Scientist: The target is bacterial dTDP-4-dehydrorhamnose 3,5-epimerase: MEDISLTNLKIIKHPKGNIYHALKKGDRDFVGFGEAYFSTINKNEIKGWKKHLKMKMNIIVPVGEVSFVLFDDRRNSKSVNNFFSITLSPFNYLRLTIPPGIWCAFKGHNDNLNMILNIADMEHHPDEIIRANINDIYFEWESL

The starting design is a 63-residue minibinder: GIEFELDPDASPEEQRISAMNQAANALAKNGKEDALEENLELFIRVGNGEEPIESLAEFVRSQ

The predicted pose of the binder on its target:
């Protein structure tokens, strides 16, 4: 999917506590630091669809397991009308970078905590967000 | 210095996540975003209930 990137990250084991890499100011995907926020999702629940018109998101899943589904309806995109999905966890520890203009929804898989950290380049603002119902964009969620 | 604004009617998990978000935003406002990355395990332990919320407040105050 055009302008989506996946960056391998490290979890550095240490007897006094592990270090979870996330995003550094020198990283290619760093545009700015406007907000960092944590959210959760229960097992088998689906949140979305949401599209940010301005925000660039850098997403990791440090606890649990969460599948993200992206839909590209940008008219000038090489990937217009395509879906992309990925499942993130501490055992597939990647940073997912999502540009503005991409529909995002996600599904939780862990019985306990599923935690998402979004490191965004701007603060949340309702005027740059649009939403759709899960059934407005068809995806086979049972396949995840 | 931060004191978290927690909803006493929220579940313990919701309170932990709220505290983590307030801590992360406080670091961002002070230009200390590197401290978030370097100490993400503390945030995770608070979110999991393995670390008290006050440990996170003390950490932010130390930055």
């Amino acid at each position: 999917m055009e302008d989506i990137s996946l960056t391998n990250l490290k979890i550095i084991k240490h007897p006094k506590g592990n270090i979870y890499h996330a995003l550094k100011k020198g990283d290619r995907d760093f545009v700015g630091f406007g907000e960092a926020y944590f959210s959760t999702i229960n097992k088998n629940e689906i949140k979305g669809w949401k599209k940010h018109l301005k925000m660039k998101m850098n997403i990791i899943v440090p606890v649990g397991e969460v599948s993200f589904v992206l839909f590209d309806d940008r008219r000038n995109s090489k990937s217009v009308n395509n879906f992309f999905s990925i499942t993130l966890s501490p055992f597939n520890y990647l940073r997912l970078t999502i540009p503005p203009g991409i529909w995002c929804a996600f599904k939780g898989h862990n019985d306990n905590l599923n935690m998402i950290l979004n490191i965004a380049d701007m603060e949340h603002h309702p005027d740059e967000i649009i939403r759709a119902n899960i059934n407005d964009i068809y995806f086979e969620w049972e396949s995840l | 210095g931060i004191e978290f604004e927690l909803d006493p009617d929220a579940s313990p998990e919701e309170q932990r996540i709220s505290a983590m978000n307030q801590a992360a935003n406080a670091l961002a406002k002070n230009g200390k975003e590197d401290a978030l990355e370097e100490n993400l395990e503390l945030f995770i332990r608070v979110g999991n209930g393995e670390e008290p919320i006050e440990s996170l407040a003390e950490f932010v105050r130390s930055q």

How does it sit?

Colleague: Two helices lie across the target's strands and neighbouring loops. The first contributes I17, M20, N21, A24 and A28; the second, E33, E37, L40, E41, F43 and I44. All structures and binding changes here are computed, not measured.

Scientist: What does E to T at binder position 33 do?

Colleague: Predicted affinity holds steady, and the start remains the working design. The glutamate lies against target F33, but threonine has no reliable placement, so contacts cannot explain the tie.

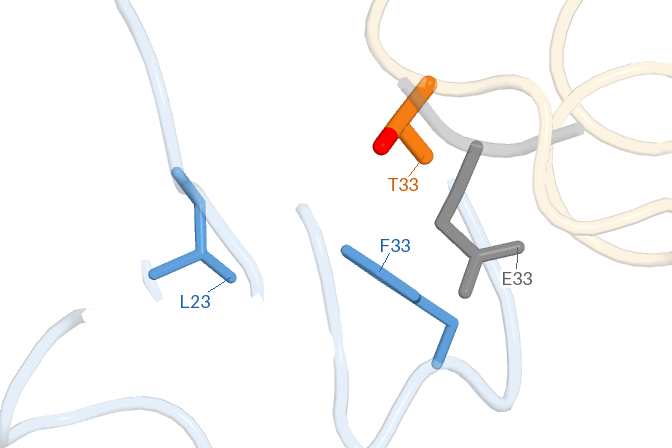
E to T at position 33 near target L23 and F33, with the old side chain gray, the new orange and target residues blue. Dashes in these pictures mark polar contacts in a single prediction; the description keeps to bonds found in a majority of the models.

Scientist: And I to N at position 17?

Colleague: That is expected to hurt. Isoleucine rests on target F38 and T40. The variant's pose is uncertain, but a polar amide probably covers that surface less well.

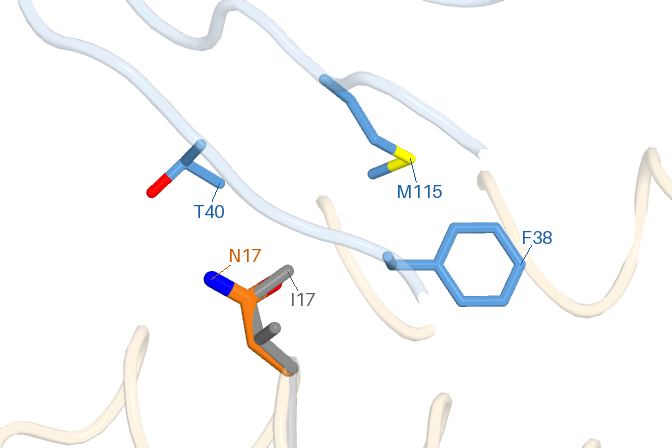
I to N at position 17, overlaid on the earlier pose, near target F38 and T40.

Scientist: What about N to I at position 21?

Colleague: Predicted affinity falls. Asparagine touches target Y37 and F38 and hydrogen-bonds to the F38 backbone. No dependable pose emerges, though isoleucine's side chain cannot supply that bond.

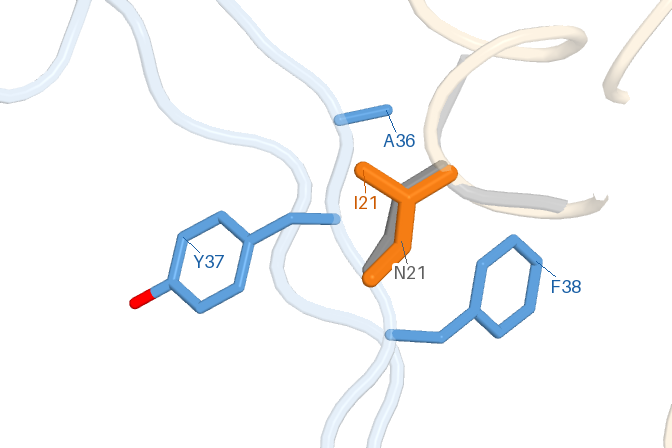
N to I at position 21, overlaid on the earlier pose, near target Y37 and F38.

Scientist: A to V at position 24?

Colleague: Predicted affinity rises sharply, and this becomes the working design. Both residues contact target A36; valine's two extra methyl groups probably fill the space beside that small side chain more fully.

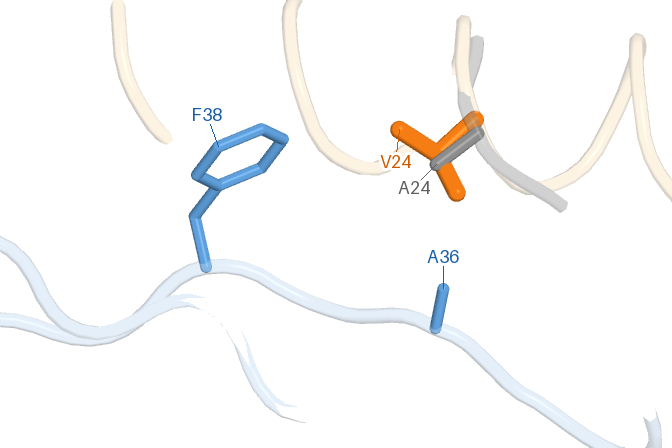
A to V at position 24 beside target A36 and F38.

Scientist: In the second helix, how does L to F at position 40 fare?

Colleague: It is expected to hurt badly. Leucine nestles among target Y20, F38 and L117. A rigid ring may not fit there, although the variant cannot be placed reliably.

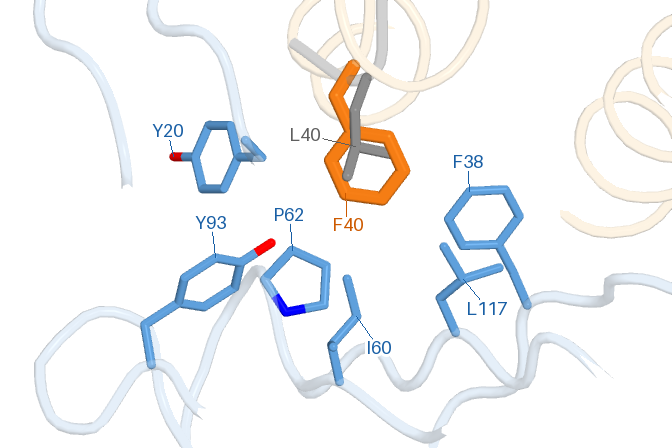
L to F at position 40 among target Y20, F38 and L117.

Scientist: And E to T at position 37?

Colleague: That is expected to enhance affinity greatly, and it is kept. Glutamate touches target H21, A22 and K24, bonding to the A22 backbone. Threonine only rests against A22, but binder D34 gains a salt bridge to target K25, and binder L36 reaches target F38. The shorter side chain may let the helix settle better.

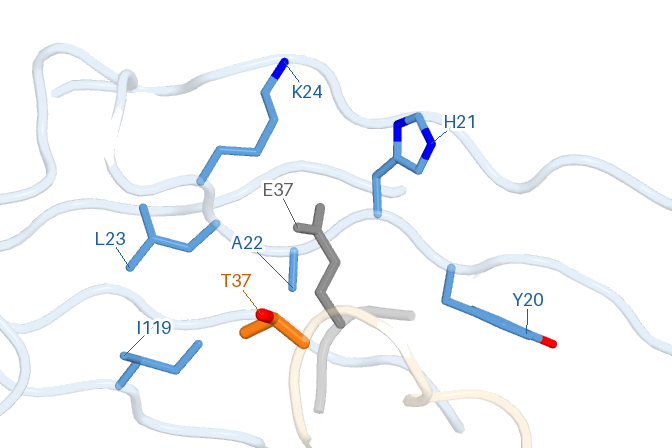
E to T at position 37 near target H21, A22 and K24.

Scientist: What happens with F to N at position 43?

Colleague: Predicted affinity drops steeply. Phenylalanine meets the ring of target F38, a contact that small, polar asparagine probably cannot replace. The new pose is unresolved.

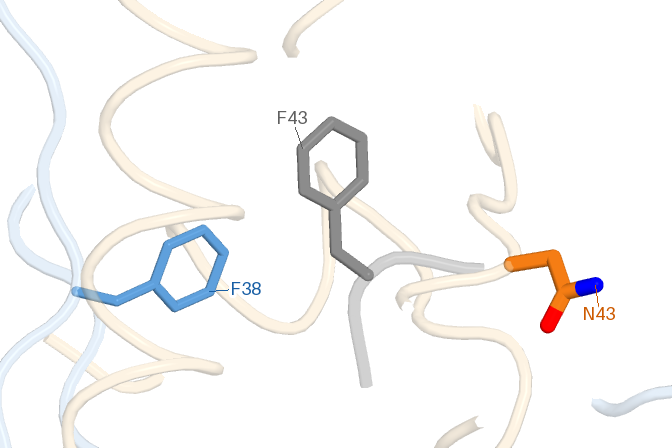
F to N at position 43, overlaid on the earlier pose, beside target F38.

Scientist: Suppose a trial combines M to W at position 20, E to W at 33 and E to T at 41?

Colleague: It is predicted to be very harmful. In the working design, M20 touches target F38 and M115, E33 touches target F33, and E41 lies along target G17, N18 and Y20, bonding to the N18 backbone. Tryptophan may crowd the interface, but the pose is uncertain and no single change can be blamed.

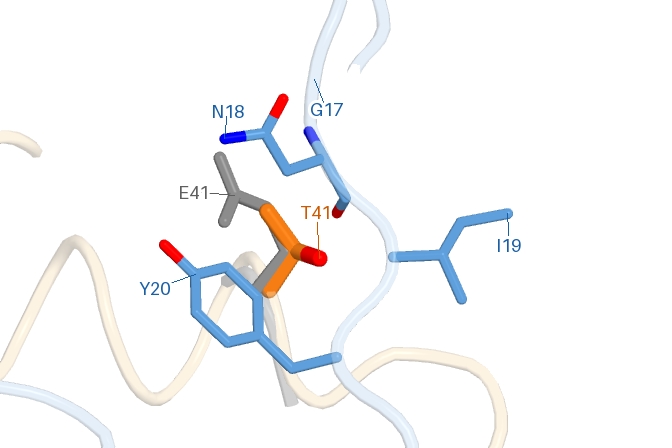
E to T at position 41, overlaid on the earlier pose, near target N18 and Y20.

Scientist: How about N to D at position 21, V to W at 24 and E to N at 33?

Colleague: Together they are expected to reduce affinity greatly. There is no trustworthy pose, but aspartate lacks asparagine's hydrogen-bond donor beside the target F38 backbone, and tryptophan may overfill valine's place against target A36 and F38.

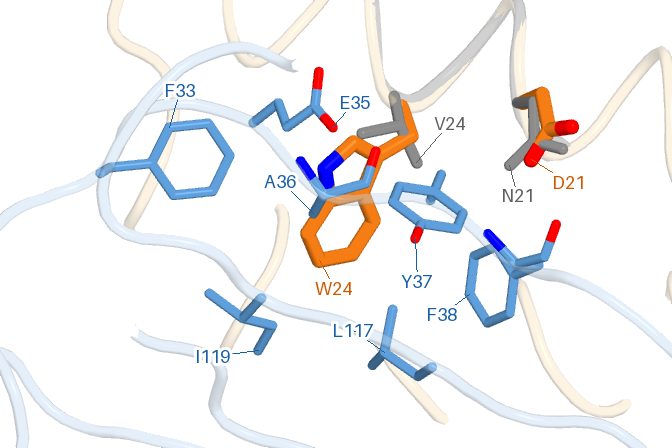
N to D at position 21 and V to W at 24, overlaid on the earlier pose, near target A36 and F38.

Scientist: L to M at position 40?

Colleague: This is expected to hurt. Methionine keeps target Y20 and F38 but trades L117 for P62. Binder N25 and T37 gain hydrogen bonds to the target backbone, while binder D34 loses its salt bridge and binder E13 leaves target L113. Branched leucine may simply fit better.

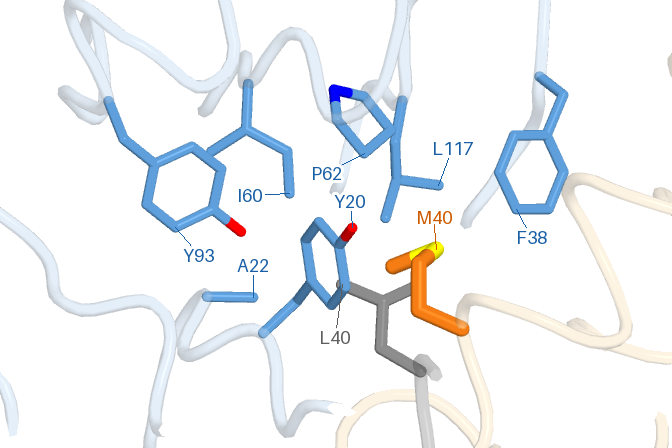
L to M at position 40 among target Y20, F38, P62 and L117.

Scientist: Take N to I at position 21, V to A at 24 and A to P at 28.

Colleague: Predicted affinity falls a long way. This removes the side chain bonding to target F38 and undoes the valine. Binder A28 only grazes target F33, but proline could distort the helix. The variant's placement is unclear.

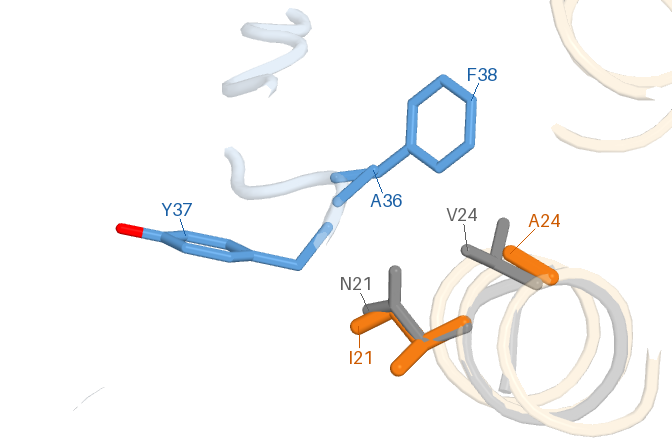
N to I at position 21 and V to A at 24, overlaid on the earlier pose, near target A36 and F38.

Scientist: And I to V at position 17, M to R at 20 and F to Y at 43?

Colleague: That set is predicted to be very harmful. The original residues cover target T40, M115 and F38. Shortening one and adding a charge and a hydroxyl may spoil this largely nonpolar patch, though no firm pose shows how.

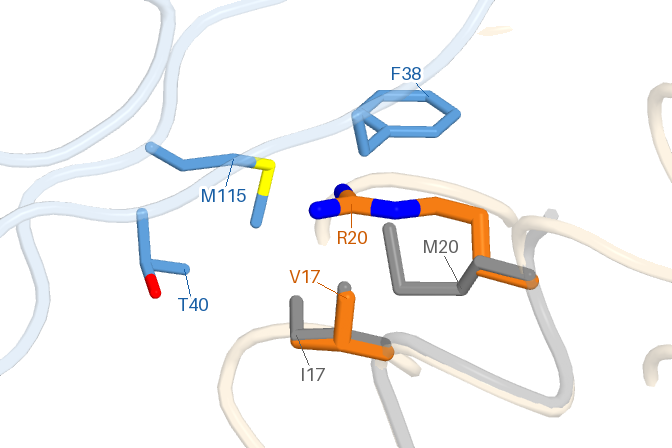
I to V at position 17 and M to R at 20, overlaid on the earlier pose, near target F38, T40 and M115.

Scientist: What of T to Y at position 37, E to S at 41 and I to F at 44?

Colleague: They are expected to hurt greatly. Position 37 moves from target A22 to F33 and I119, and serine loses the bond to target N18. Phenylalanine reaches target F38 and L117, while binder L40 loses target Y20 and F38, and binder L36 also leaves F38. The new rings may displace those leucines.

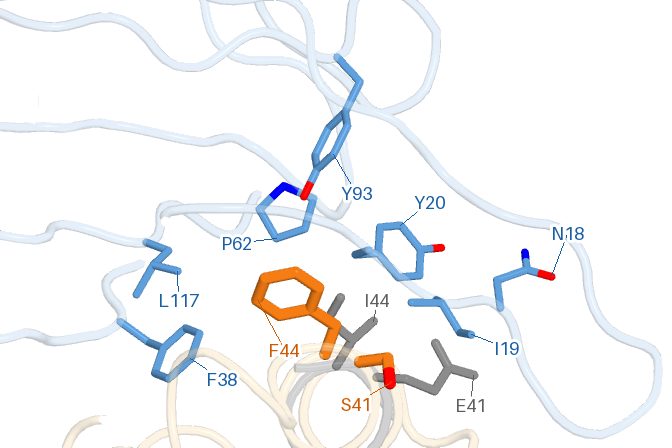
I to F at position 44 and E to S at 41 near target N18, Y20 and F38.

Scientist: L to Y at position 40?

Colleague: Predicted affinity falls sharply. Tyrosine has no reliable placement; like phenylalanine, it may be too bulky for leucine's spot among target Y20, F38 and L117.

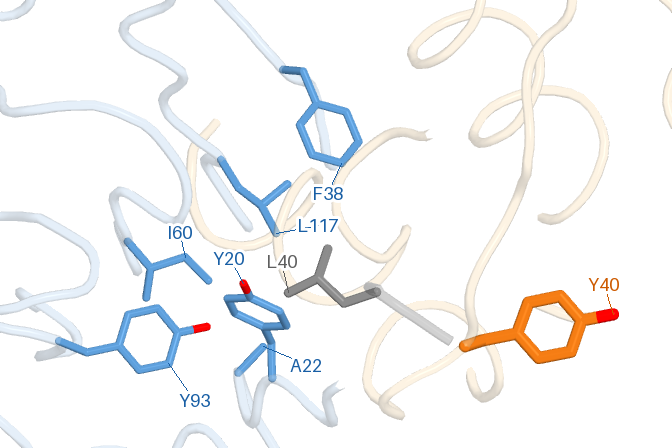
L to Y at position 40, overlaid on the earlier pose, among target Y20, F38 and L117.

Scientist: Consider E to L at position 33, L to M at 40 and N to R at 48.

Colleague: The combination is predicted to be harmless but no better, so it is not kept. Leucine skims target I119, methionine again swaps target L117 for P62, and position 48 shifts from target V63 to L113. Binder K29 gains a salt bridge to target E123 as binder D34 loses its own. Since methionine alone is expected to hurt, the other changes may compensate.

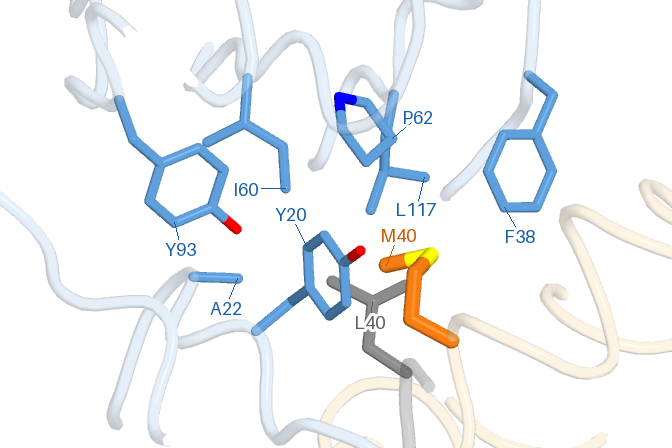
L to M at position 40 near target Y20, F38 and P62.

Scientist: And E to L at position 33, E to S at 41 and N to K at 48?

Colleague: These are expected to help, and all three join the working design. Leucine contacts target F33 and E35, serine only brushes target N18 and Y20, and lysine keeps target V63. Binder D34 loses its salt bridge, but it and T37 now touch target F33, and T37 hydrogen-bonds to the target L23 backbone. Better coverage of F33 may contribute, though no change is isolated.

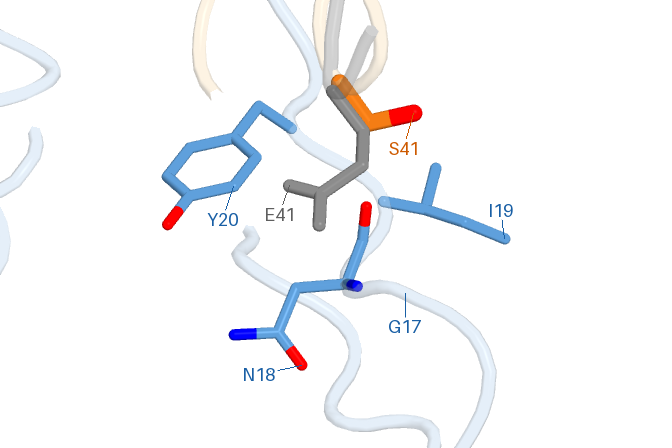
E to S at position 41 near target N18 and Y20.

Scientist: How does L to Q at position 40 do?

Colleague: It is expected to reduce affinity greatly. Glutamine hydrogen-bonds to target Y93 and the Y20 backbone but loses target F38, and binder D34 leaves target F33. The bonds probably do not repay burying a polar amide.

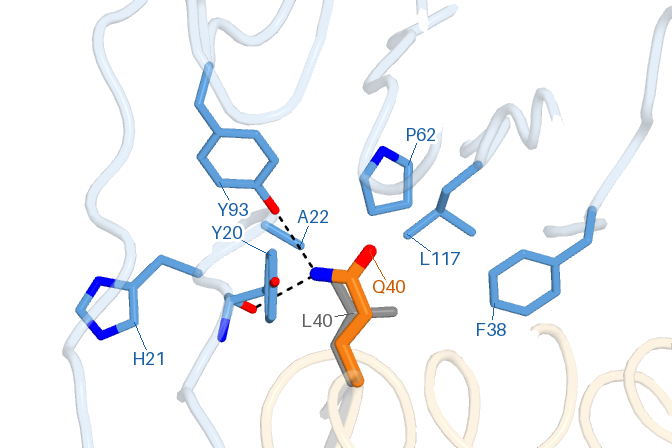
L to Q at position 40 among target Y20, F38 and Y93.

Scientist: D to F at position 34?

Colleague: That is predicted to be very harmful. Aspartate lies against target F33, which might seem to welcome a ring. Without a dependable pose, the contacts do not explain the result.

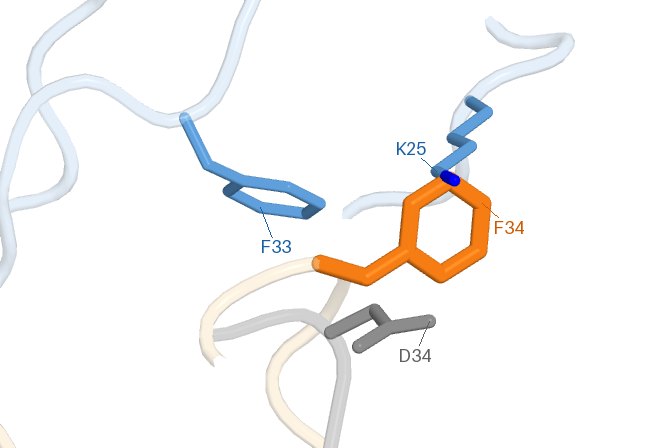
D to F at position 34, overlaid on the earlier pose, near target K25 and F33.

Scientist: Which design is best overall?

Colleague: The one carrying V24, L33, T37, S41 and K48, with predicted affinity far above the start: GIEFELDPDASPEEQRISAMNQAVNALAKNGKLDALTENLSLFIRVGKGEEPIESLAEFVRSQ

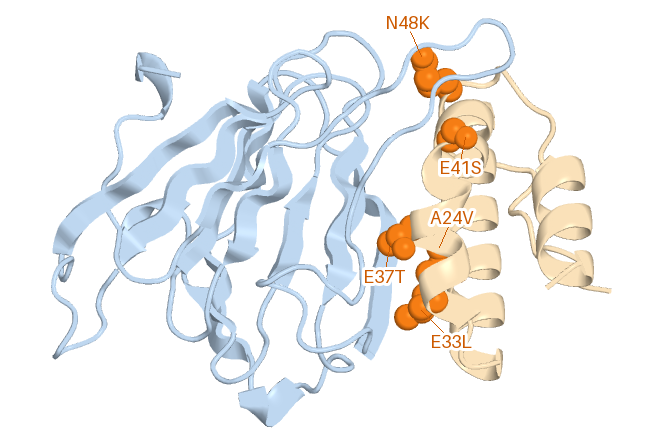
The final complex, target pale blue and binder pale orange, with side chains that differ from the start as orange spheres.

Scientist: So what does this target want from a binder?

Colleague: The predictions favor snug nonpolar cover around target F38, supplied by binder M20, V24, L36, L40 and F43 and flanked by I17 and I44. They favor small branched residues at binder positions 24 and 37, and hydrogen bonds to the target backbone from N21 and T37. Binder L33, S41 and K48 are supported only as a group.

At binder position 40, they prefer leucine to methionine, and strongly prefer it to aromatic rings or glutamine. They also argue against asparagine at 17 or 43, isoleucine at 21 and phenylalanine at 34. Extra bulk or hydrogen bonds appear to be a poor trade for close packing against target F38.